User: What surface does this 73-residue minibinder cover on its target, a DUF4097 domain-containing protein from Thermococcus sp. Bubb.Bath?

Target: MIFENVKEIEISTVNGKVEIEGWNNDHVEVSYTIHGEAEVEVEQRGEKLIIREEPKKKLLNLLGKSGWAEITIKVPRKVTVRASSVNGETRAGNASFDKVSTVNGRIELEDCEAGKISTVNGSITVTLSDFCDARIKVGRVNGTVTFEGIDPENPIIGTGEFEVKVSTVNGNIVVRRV

Starting binder: GERRPITITLTKEDEDDDDGGTRQITLDVTIYFDEDGHVVDVDATPTGVVDPDAADTDDLVDLVYALVRSLQN

Co-folded model of the target and the binder:
């Protein structure tokens, strides 16, 4: 599926596995594979692309037998993504985010811009470029925080002009500098 | 001894739709403590109807984080 004139993407999943990859084209490409009884809806409203994944049979979801989708999004870096998940994994490379959140799931961002990254149960790995000018704020209740290539006592890259919030209730956080 | 776990049900609703349905996410959040009252585990289980449009998951994560922090005091 190809979408033109997109400035922001909002993606919401229940059990879906999401992969978001930056590319050098001007349009957005969305593809997905459905496993079991799940559905994916994709709708463009002006410059906003809205993507939703959910199981079709909610009783089976409660029993752990519900369907899910693998969703791949190829996106220009200038497009801002907002990702939400309940039980899903989110992976991204070379992309820009306002927020990424999940209740139960891992978040893995490589060479991405992000304002806020959060989970209840899950590990977060964020790799930041030298050019992001980020000031990193980390919160956790149970788990570890590791900085690689970044001073944990003064977690600033470049000017520190842009705040990056990373938080989990239960899980490990790794913030690394390229 | 262990302090007993606390279970709290969080429901976020988004009223509204042309078709009269209510969209919601309900989470049963169970918080586990050690002998010193520190939180050592959290389980967040979706219950009932799970609709990602009903709530921004970021808001739910913020609510759980704030709740757990308040119980650790």
């Amino acid at each position: 599926m190809i979408f033109e004139n997109v400035k922001e993407i909002e993606i919401s999943t229940v059990n879906g596995k999401v992969e978001i990859e930056g590319w050098n084209n001007d349009h957005v490409e969305v593809s997905y594979t459905i496993h079991g009884e799940a559905e994916v809806e994709v709708e463009q409203r002006g410059e906003k692309l809205i993507i939703r994944e959910e199981p079709k049979k909610k009783l089976l979801n409660l029993l752990g037998k519900s369907g899910w989708a693998e969703i791949t999004i190829k996106v220009p870096r200038k497009v801002t993504v907002r990702a939400s998940s309940v039980n899903g994994e989110t992976r991204a490379g070379n992309a820009s985010f306002d927020k990424v959140s999940t209740v139960n799931g891992r978040i893995e961002l490589e060479d991405c811009e992000a304002g806020k990254i959060s989970t209840v149960n899950g590990s977060i790995t964020v790799t930041l470029s030298d050019f992001c000018d980020a000031r990193i704020k980390v919160g956790r209740v149970n788990g570890t925080v590791t900085f690689e290539g970044i001073d944990p006592e003064n977690p600033i890259i470049g000017t520190g002009e842009f705040e990056v919030k990373v938080s989990t209730v239960n899980g490990n956080i790794v913030v690394r500098r390229v | 001894g262990e302090r007993r776990p606390i279970t709290i049900t969080l429901t976020k609703e988004d009223e509204d739709d042309d078709d009269g349905g209510t969209r919601q996410i309900t989470l049963d959040v169970t918080i586990y403590f050690d002998e010193d009252g520190h939180v050592v585990d959290v389980d967040a289980t979706p219950t009932g109807v799970v609709d990602p449009d009903a709530a921004d998951t970021d808001d739910l994560v913020d609510l759980v984080y704030a709740l757990v922090r308040s119980l650790q005091n």

Reply: It covers a series of strands and the valine-rich loops beside them. The binder's third strand makes backbone hydrogen bonds to target N104, N121 and N142. Its helix lies across target V103, V120, V141 and V169, with aspartates reaching target K99 and K116. All structures and outcomes here are computed, and none is an experimental measurement.

User: What happens with A44L and T57R in the binder?

Reply: Predicted binding is much weaker. Originally, binder A44 bonds through its backbone to target N104, and T57 rests against target S84 and V103. The mutant has no reliable pose. Either larger side chain could crowd the interface, but their effects cannot be separated.

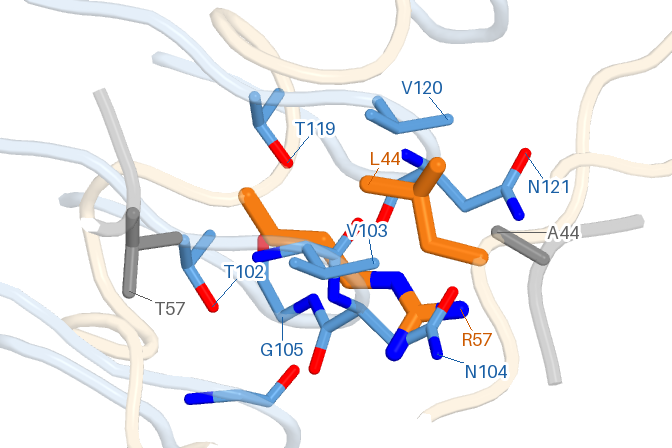
A44L and T57R overlaid on the earlier pose, with old side chains gray, new ones orange and target residues, including V86, V103 and N104, blue. Only one of the repeated predictions is pictured each time, with dashes for its possible hydrogen bonds; some don't hold up in repeat predictions, and the text doesn't count them.

User: And V42F, from the starting design?

Reply: Computed binding goes down sharply. Binder V42 touches target V169 while its backbone bonds to target N121. With phenylalanine the binder's placement is uncertain, perhaps because the ring is too big to let the strand lie close.

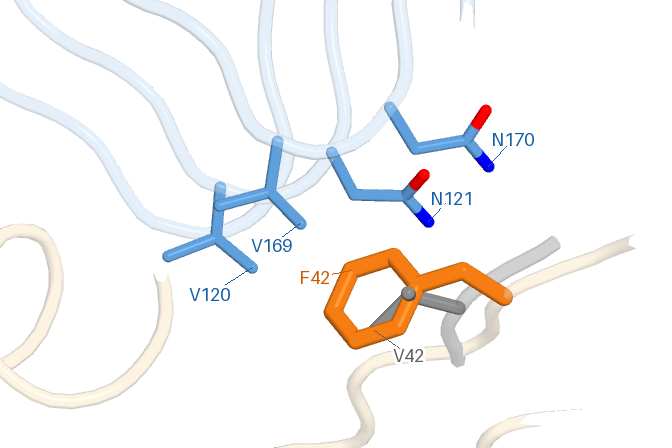
V42F beside target V120, N121, V169 and N170.

User: How about V39A with Y65I?

Reply: The pair is expected to hurt. Binder V39 touches target V141, while Y65 spreads over target G139, R140, V141, T168 and V169 and hydrogen-bonds to the R140 backbone. No dependable pose emerges, though both smaller replacements would plausibly cover less of this patch.

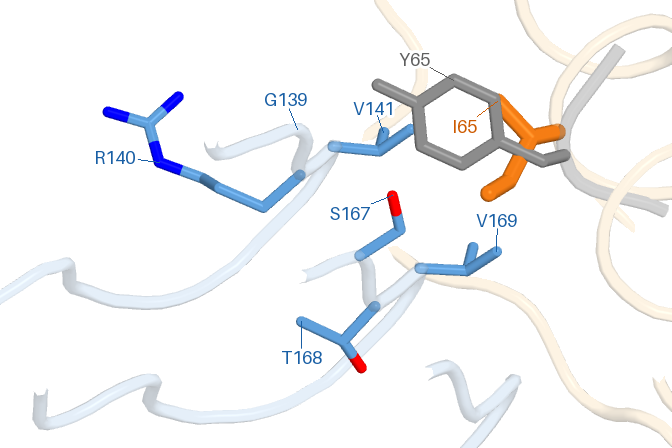
Y65I near target G139, R140, V141 and V169.

User: What about T57E with Y65F?

Reply: The modelled interface deteriorates greatly, leaving the new contacts unknown. Phenylalanine lacks the hydroxyl that can bond to the target R140 backbone, and glutamate brings charge toward nonpolar target V103. Either could be responsible.

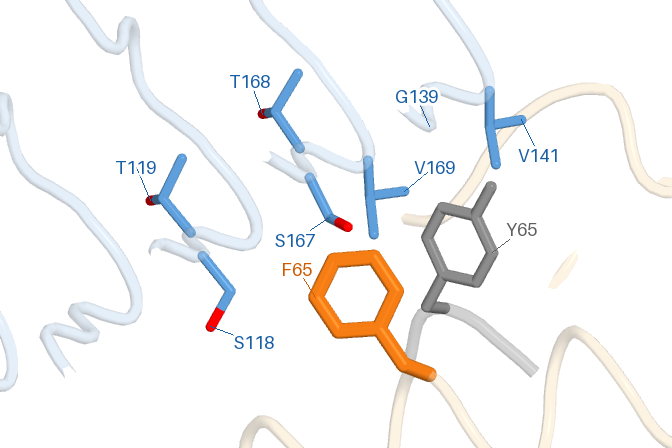
Y65F near target G139, V141, T168 and V169.

User: What does A44I do alone?

Reply: This mutant is expected to be a weaker binder, and it cannot be placed with confidence. Since alanine's bond to target N104 uses the backbone, a bulky branched side chain may hold the strand too far away.

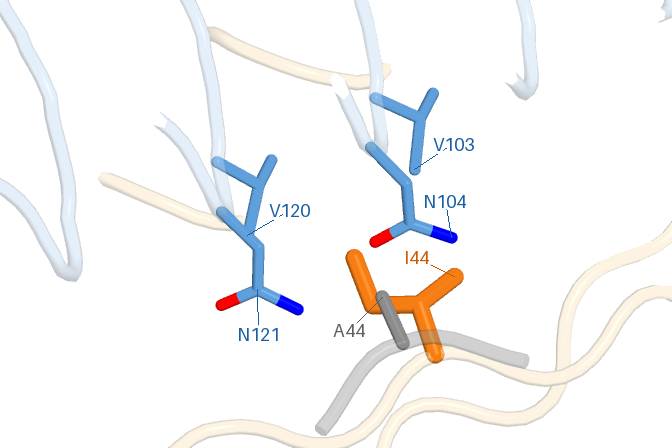
A44I beside target V103, N104, V120 and N121.

User: And A44R?

Reply: Predicted binding is far weaker. No trustworthy pose remains to show whether the bond to target N104 survives. Arginine, like isoleucine, probably needs more room than this site offers, and its charge may sit badly among the target's valines.

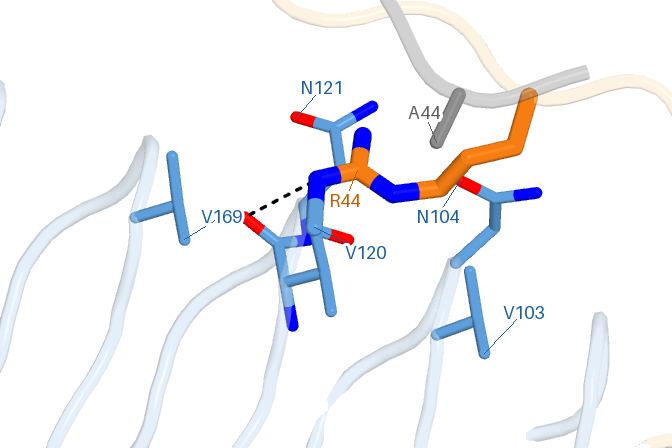
A44R near target V103, N104, V120 and N121.

User: What comes of G48T with T57D?

Reply: Computed binding drops steeply, with no settled pose. Binder G48 has no consistent target contact, but glycine may permit a backbone shape that threonine resists. Aspartate could also be costly to bury where T57 meets target S84 and V103.

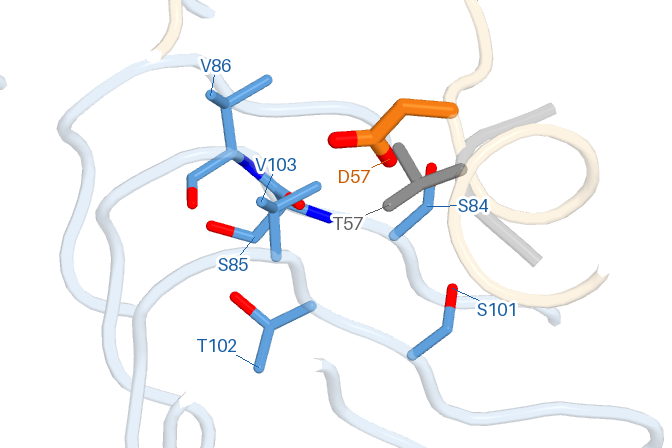
T57D near target S84, V86, S101 and V103.

User: What about D43T?

Reply: Predicted binding is essentially unchanged. Both aspartate and threonine only graze target N121, so this side chain seems to contribute little. The starting design remains the running best.

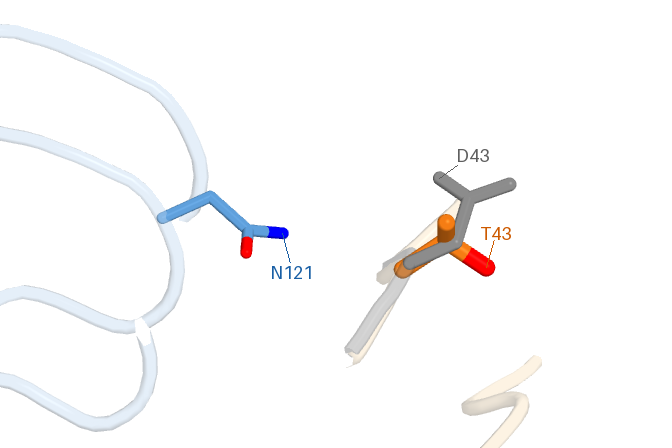
D43T beside target N121.

User: And R69Q?

Reply: The modelled interface improves greatly, making this mutant the running best. Arginine in the binder's helix leans on target V141, whereas glutamine hardly reaches it. Elsewhere, binder D18 and D51 gain salt bridges to target R45 and R52, and binder V49 replaces V50 against target V14. Binder P52 and D53 lose their packing on target S12 and R52. The local contact does not explain the gain, which may reflect a shift in how the whole binder sits.

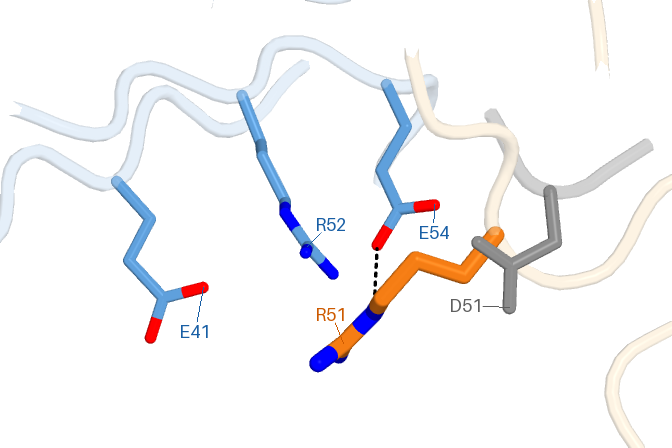
D51R near target E41, R52 and E54.

User: What happens if D51R and V64Y are made together?

Reply: In sequence, this mutant comes just before R69Q, so it is built on the starting design, and against that it is expected to hurt badly. Binder D51 lies near the like charge of target E54, and V64 touches target V120. Arginine might relieve the repulsion while tyrosine crowds the helix, but with no reliable pose neither mutation can be singled out. Only R69Q is carried forward.

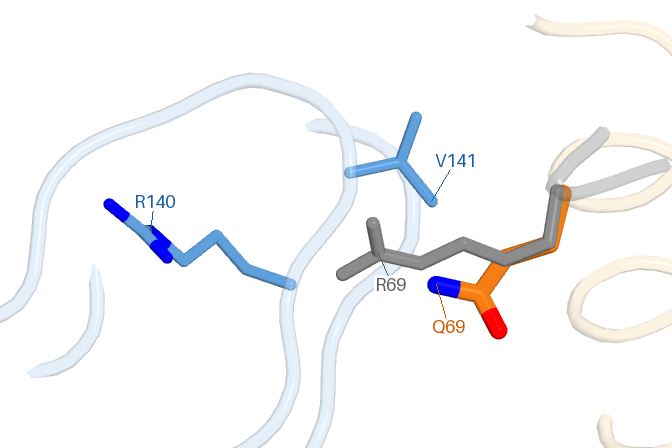
R69Q beside target R140 and V141.

User: With R69Q in place, what do A54G and D62G do?

Reply: Computed binding goes down a long way. Binder A54 touches target E10 and D62 forms a salt bridge with target K116, but neither glycine keeps a steady contact. Glycines may also loosen the helix. New salt bridges from binder D53 and D56 to target R52 and K99 apparently cannot compensate.

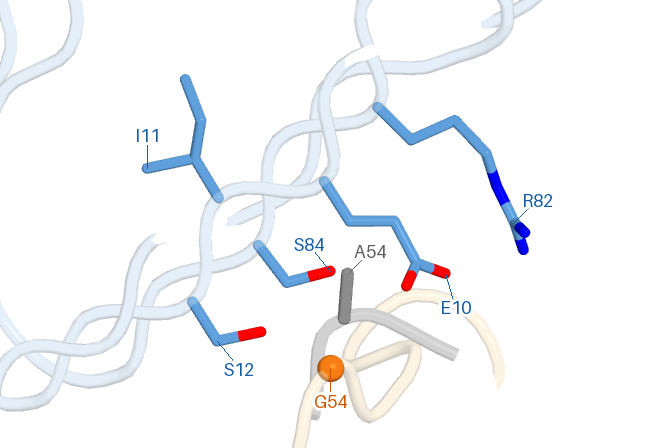
A54G near target E10, S12, R82 and S84.

User: And A54V by itself?

Reply: Predicted binding is much weaker. Valine loses alanine's contact with target E10 and finds no lasting replacement. Binder T57 gains hydrogen bonds to target S84 and S101, but the salt bridges from binder D18 and D51 disappear, as does V49's contact with target V14. In this setting, valine seems to displace the binder.

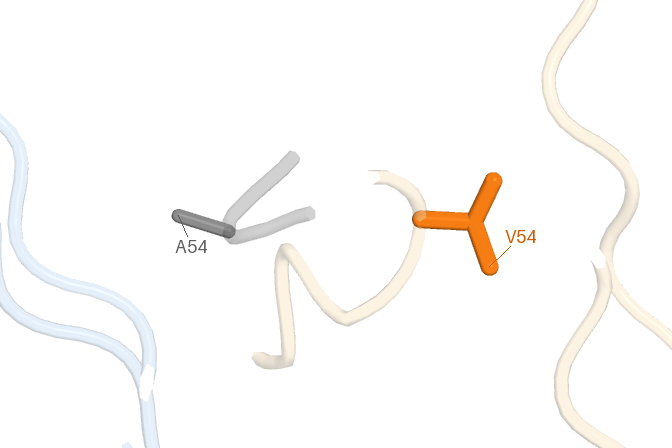
A54V with the old binder overlaid on the new pose and no target residue near enough to draw.

User: What about T57I?

Reply: Computed binding stays about level, so threonine is retained. Isoleucine extends the contact with target S84 to S85 and V86. There appears to be room for a nonpolar branch, though the extra contact brings no clear benefit.

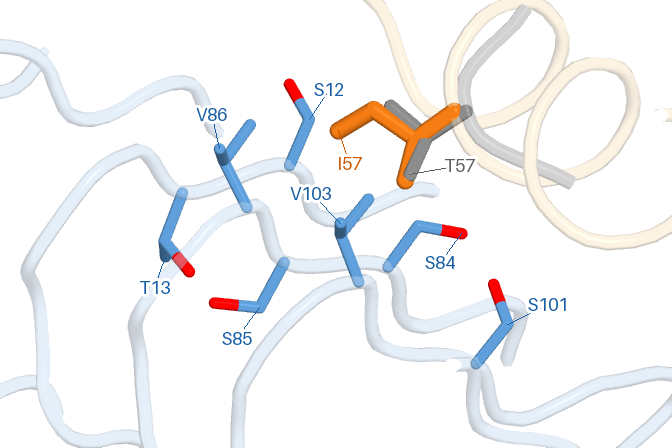
T57I beside target S84, S85, V86 and V103.

User: How does D51R fare with A55D?

Reply: The mutant is expected to be a stronger binder, and both mutations join the running best. Binder D51 pairs with target R52 but sits near negative E54. Arginine instead pairs with target E41 and keeps the backbone bond to E54, although it now neighbours positive R52. In the helix, D55 makes a salt bridge to target K99 where alanine has no steady contact. Either new charge pair could account for the gain.

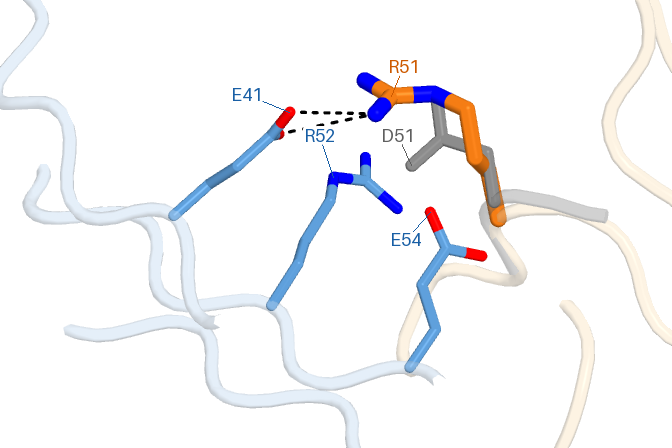
D51R beside target E41, R52 and E54.

User: What about Y65W with V68A?

Reply: The modelled interface is about as good as before, and neither mutation is kept. Tryptophan retains target V141 and V169 but loses tyrosine's other contacts, including the hydrogen bond. Alanine keeps target V141 and gives up V169, which binder V64 now touches. That hydrogen bond thus seems dispensable here.

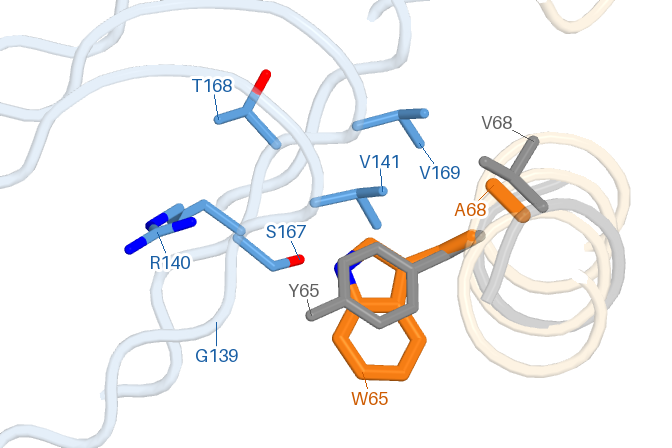
Y65W and V68A near target R140, V141 and V169.

User: And A54V together with V68A?

Reply: Computed binding goes up, and both are carried forward. Binder A54 contacts target E10 and R82, whereas valine nestles against target R82, A83, S84 and K99. A68 again keeps only target V141. The valine's broader packing is a plausible cause, but A54V alone is expected to hurt the earlier design greatly. Its fit may depend on D51R, A55D or V68A.

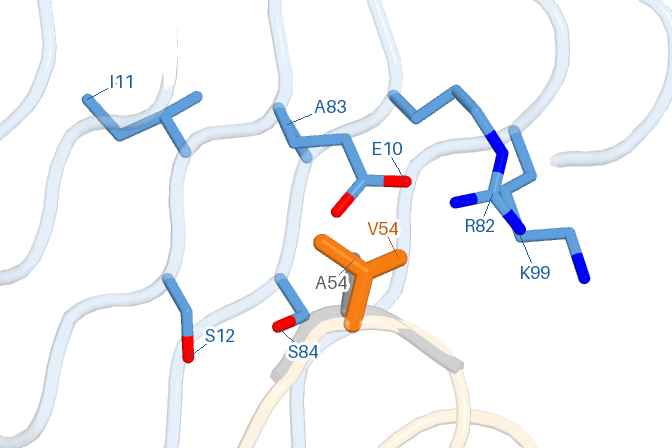
A54V beside target R82, A83, S84 and K99.

User: What does T57I do on this design?

Reply: Predicted binding hardly moves, so the running best stands. Isoleucine again adds target S85 and V86 to threonine's contact with S84, and binder V54 picks up target E10 and I11. More contacts need not mean a better design.

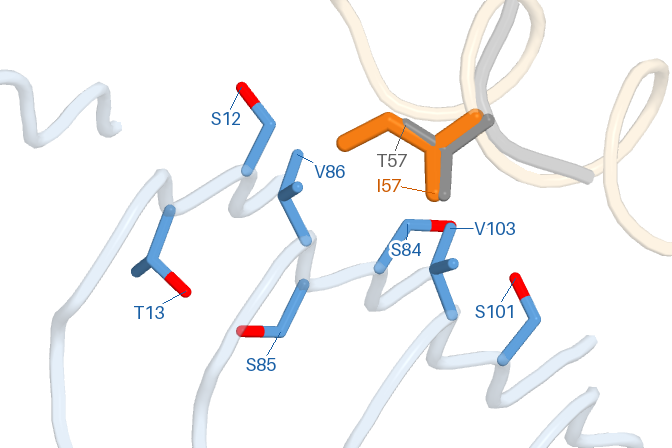
T57I near target S84, S85, V86 and S101.

User: What about D55Y with Q72I?

Reply: The modelled interface deteriorates severely, and the binder has no convincing placement. Binder D55 forms salt bridges with target R82 and K99, which tyrosine cannot make, while Q72 only brushes target V141. Losing the charge is the likelier cause, though it is not tested alone.

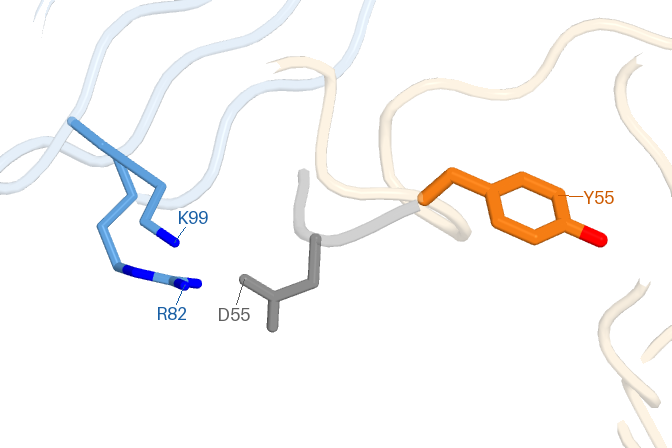
D55Y overlaid on the earlier pose beside target R82 and K99.

User: Which design is best overall?

Reply: The one carrying D51R, A54V, A55D, V68A and R69Q. It has a confidently modelled interface and is expected to be a much stronger binder than the start.

Final binder: GERRPITITLTKEDEDDDDGGTRQITLDVTIYFDEDGHVVDVDATPTGVVRPDVDDTDDLVDLVYALAQSLQN

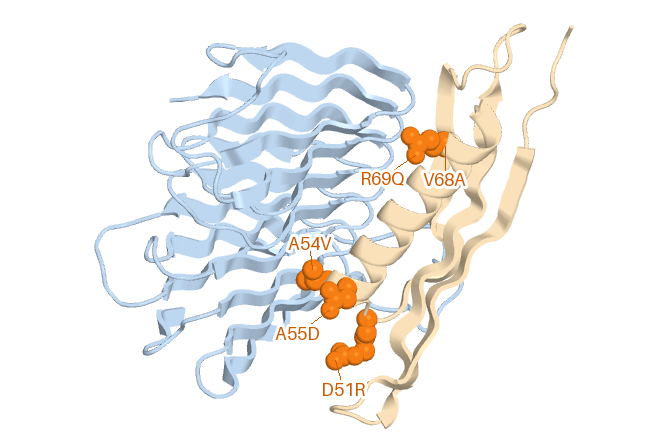
The final complex, with the target pale blue, the binder pale orange and side chains that differ from the start as orange spheres.

User: So what does this target want from a binder?

Reply: The predictions favor a strand lying close enough for binder V40, V42 and A44 to make backbone bonds to target N142, N121 and N104. Keep positions 42 and 44 compact, and avoid large side chains there.

Along the helix, they favor nonpolar cover for the target's valine loops, from binder V61, V64 and a broad aromatic at 65. Alanine suffices at 68, and glutamine is preferred to arginine at 69. Position 57 accepts threonine or isoleucine, while charged residues there look risky, though they appear only in double mutants.

The charged flank favors acidic binder residues at 55, 58 and 62, facing target R82, K99 and K116. Arginine at 51, near target E41 and E54, and valine at 54 are favored only in combination with other mutations. The predictions argue against stripping those acidic side chains or putting glycines in the helix.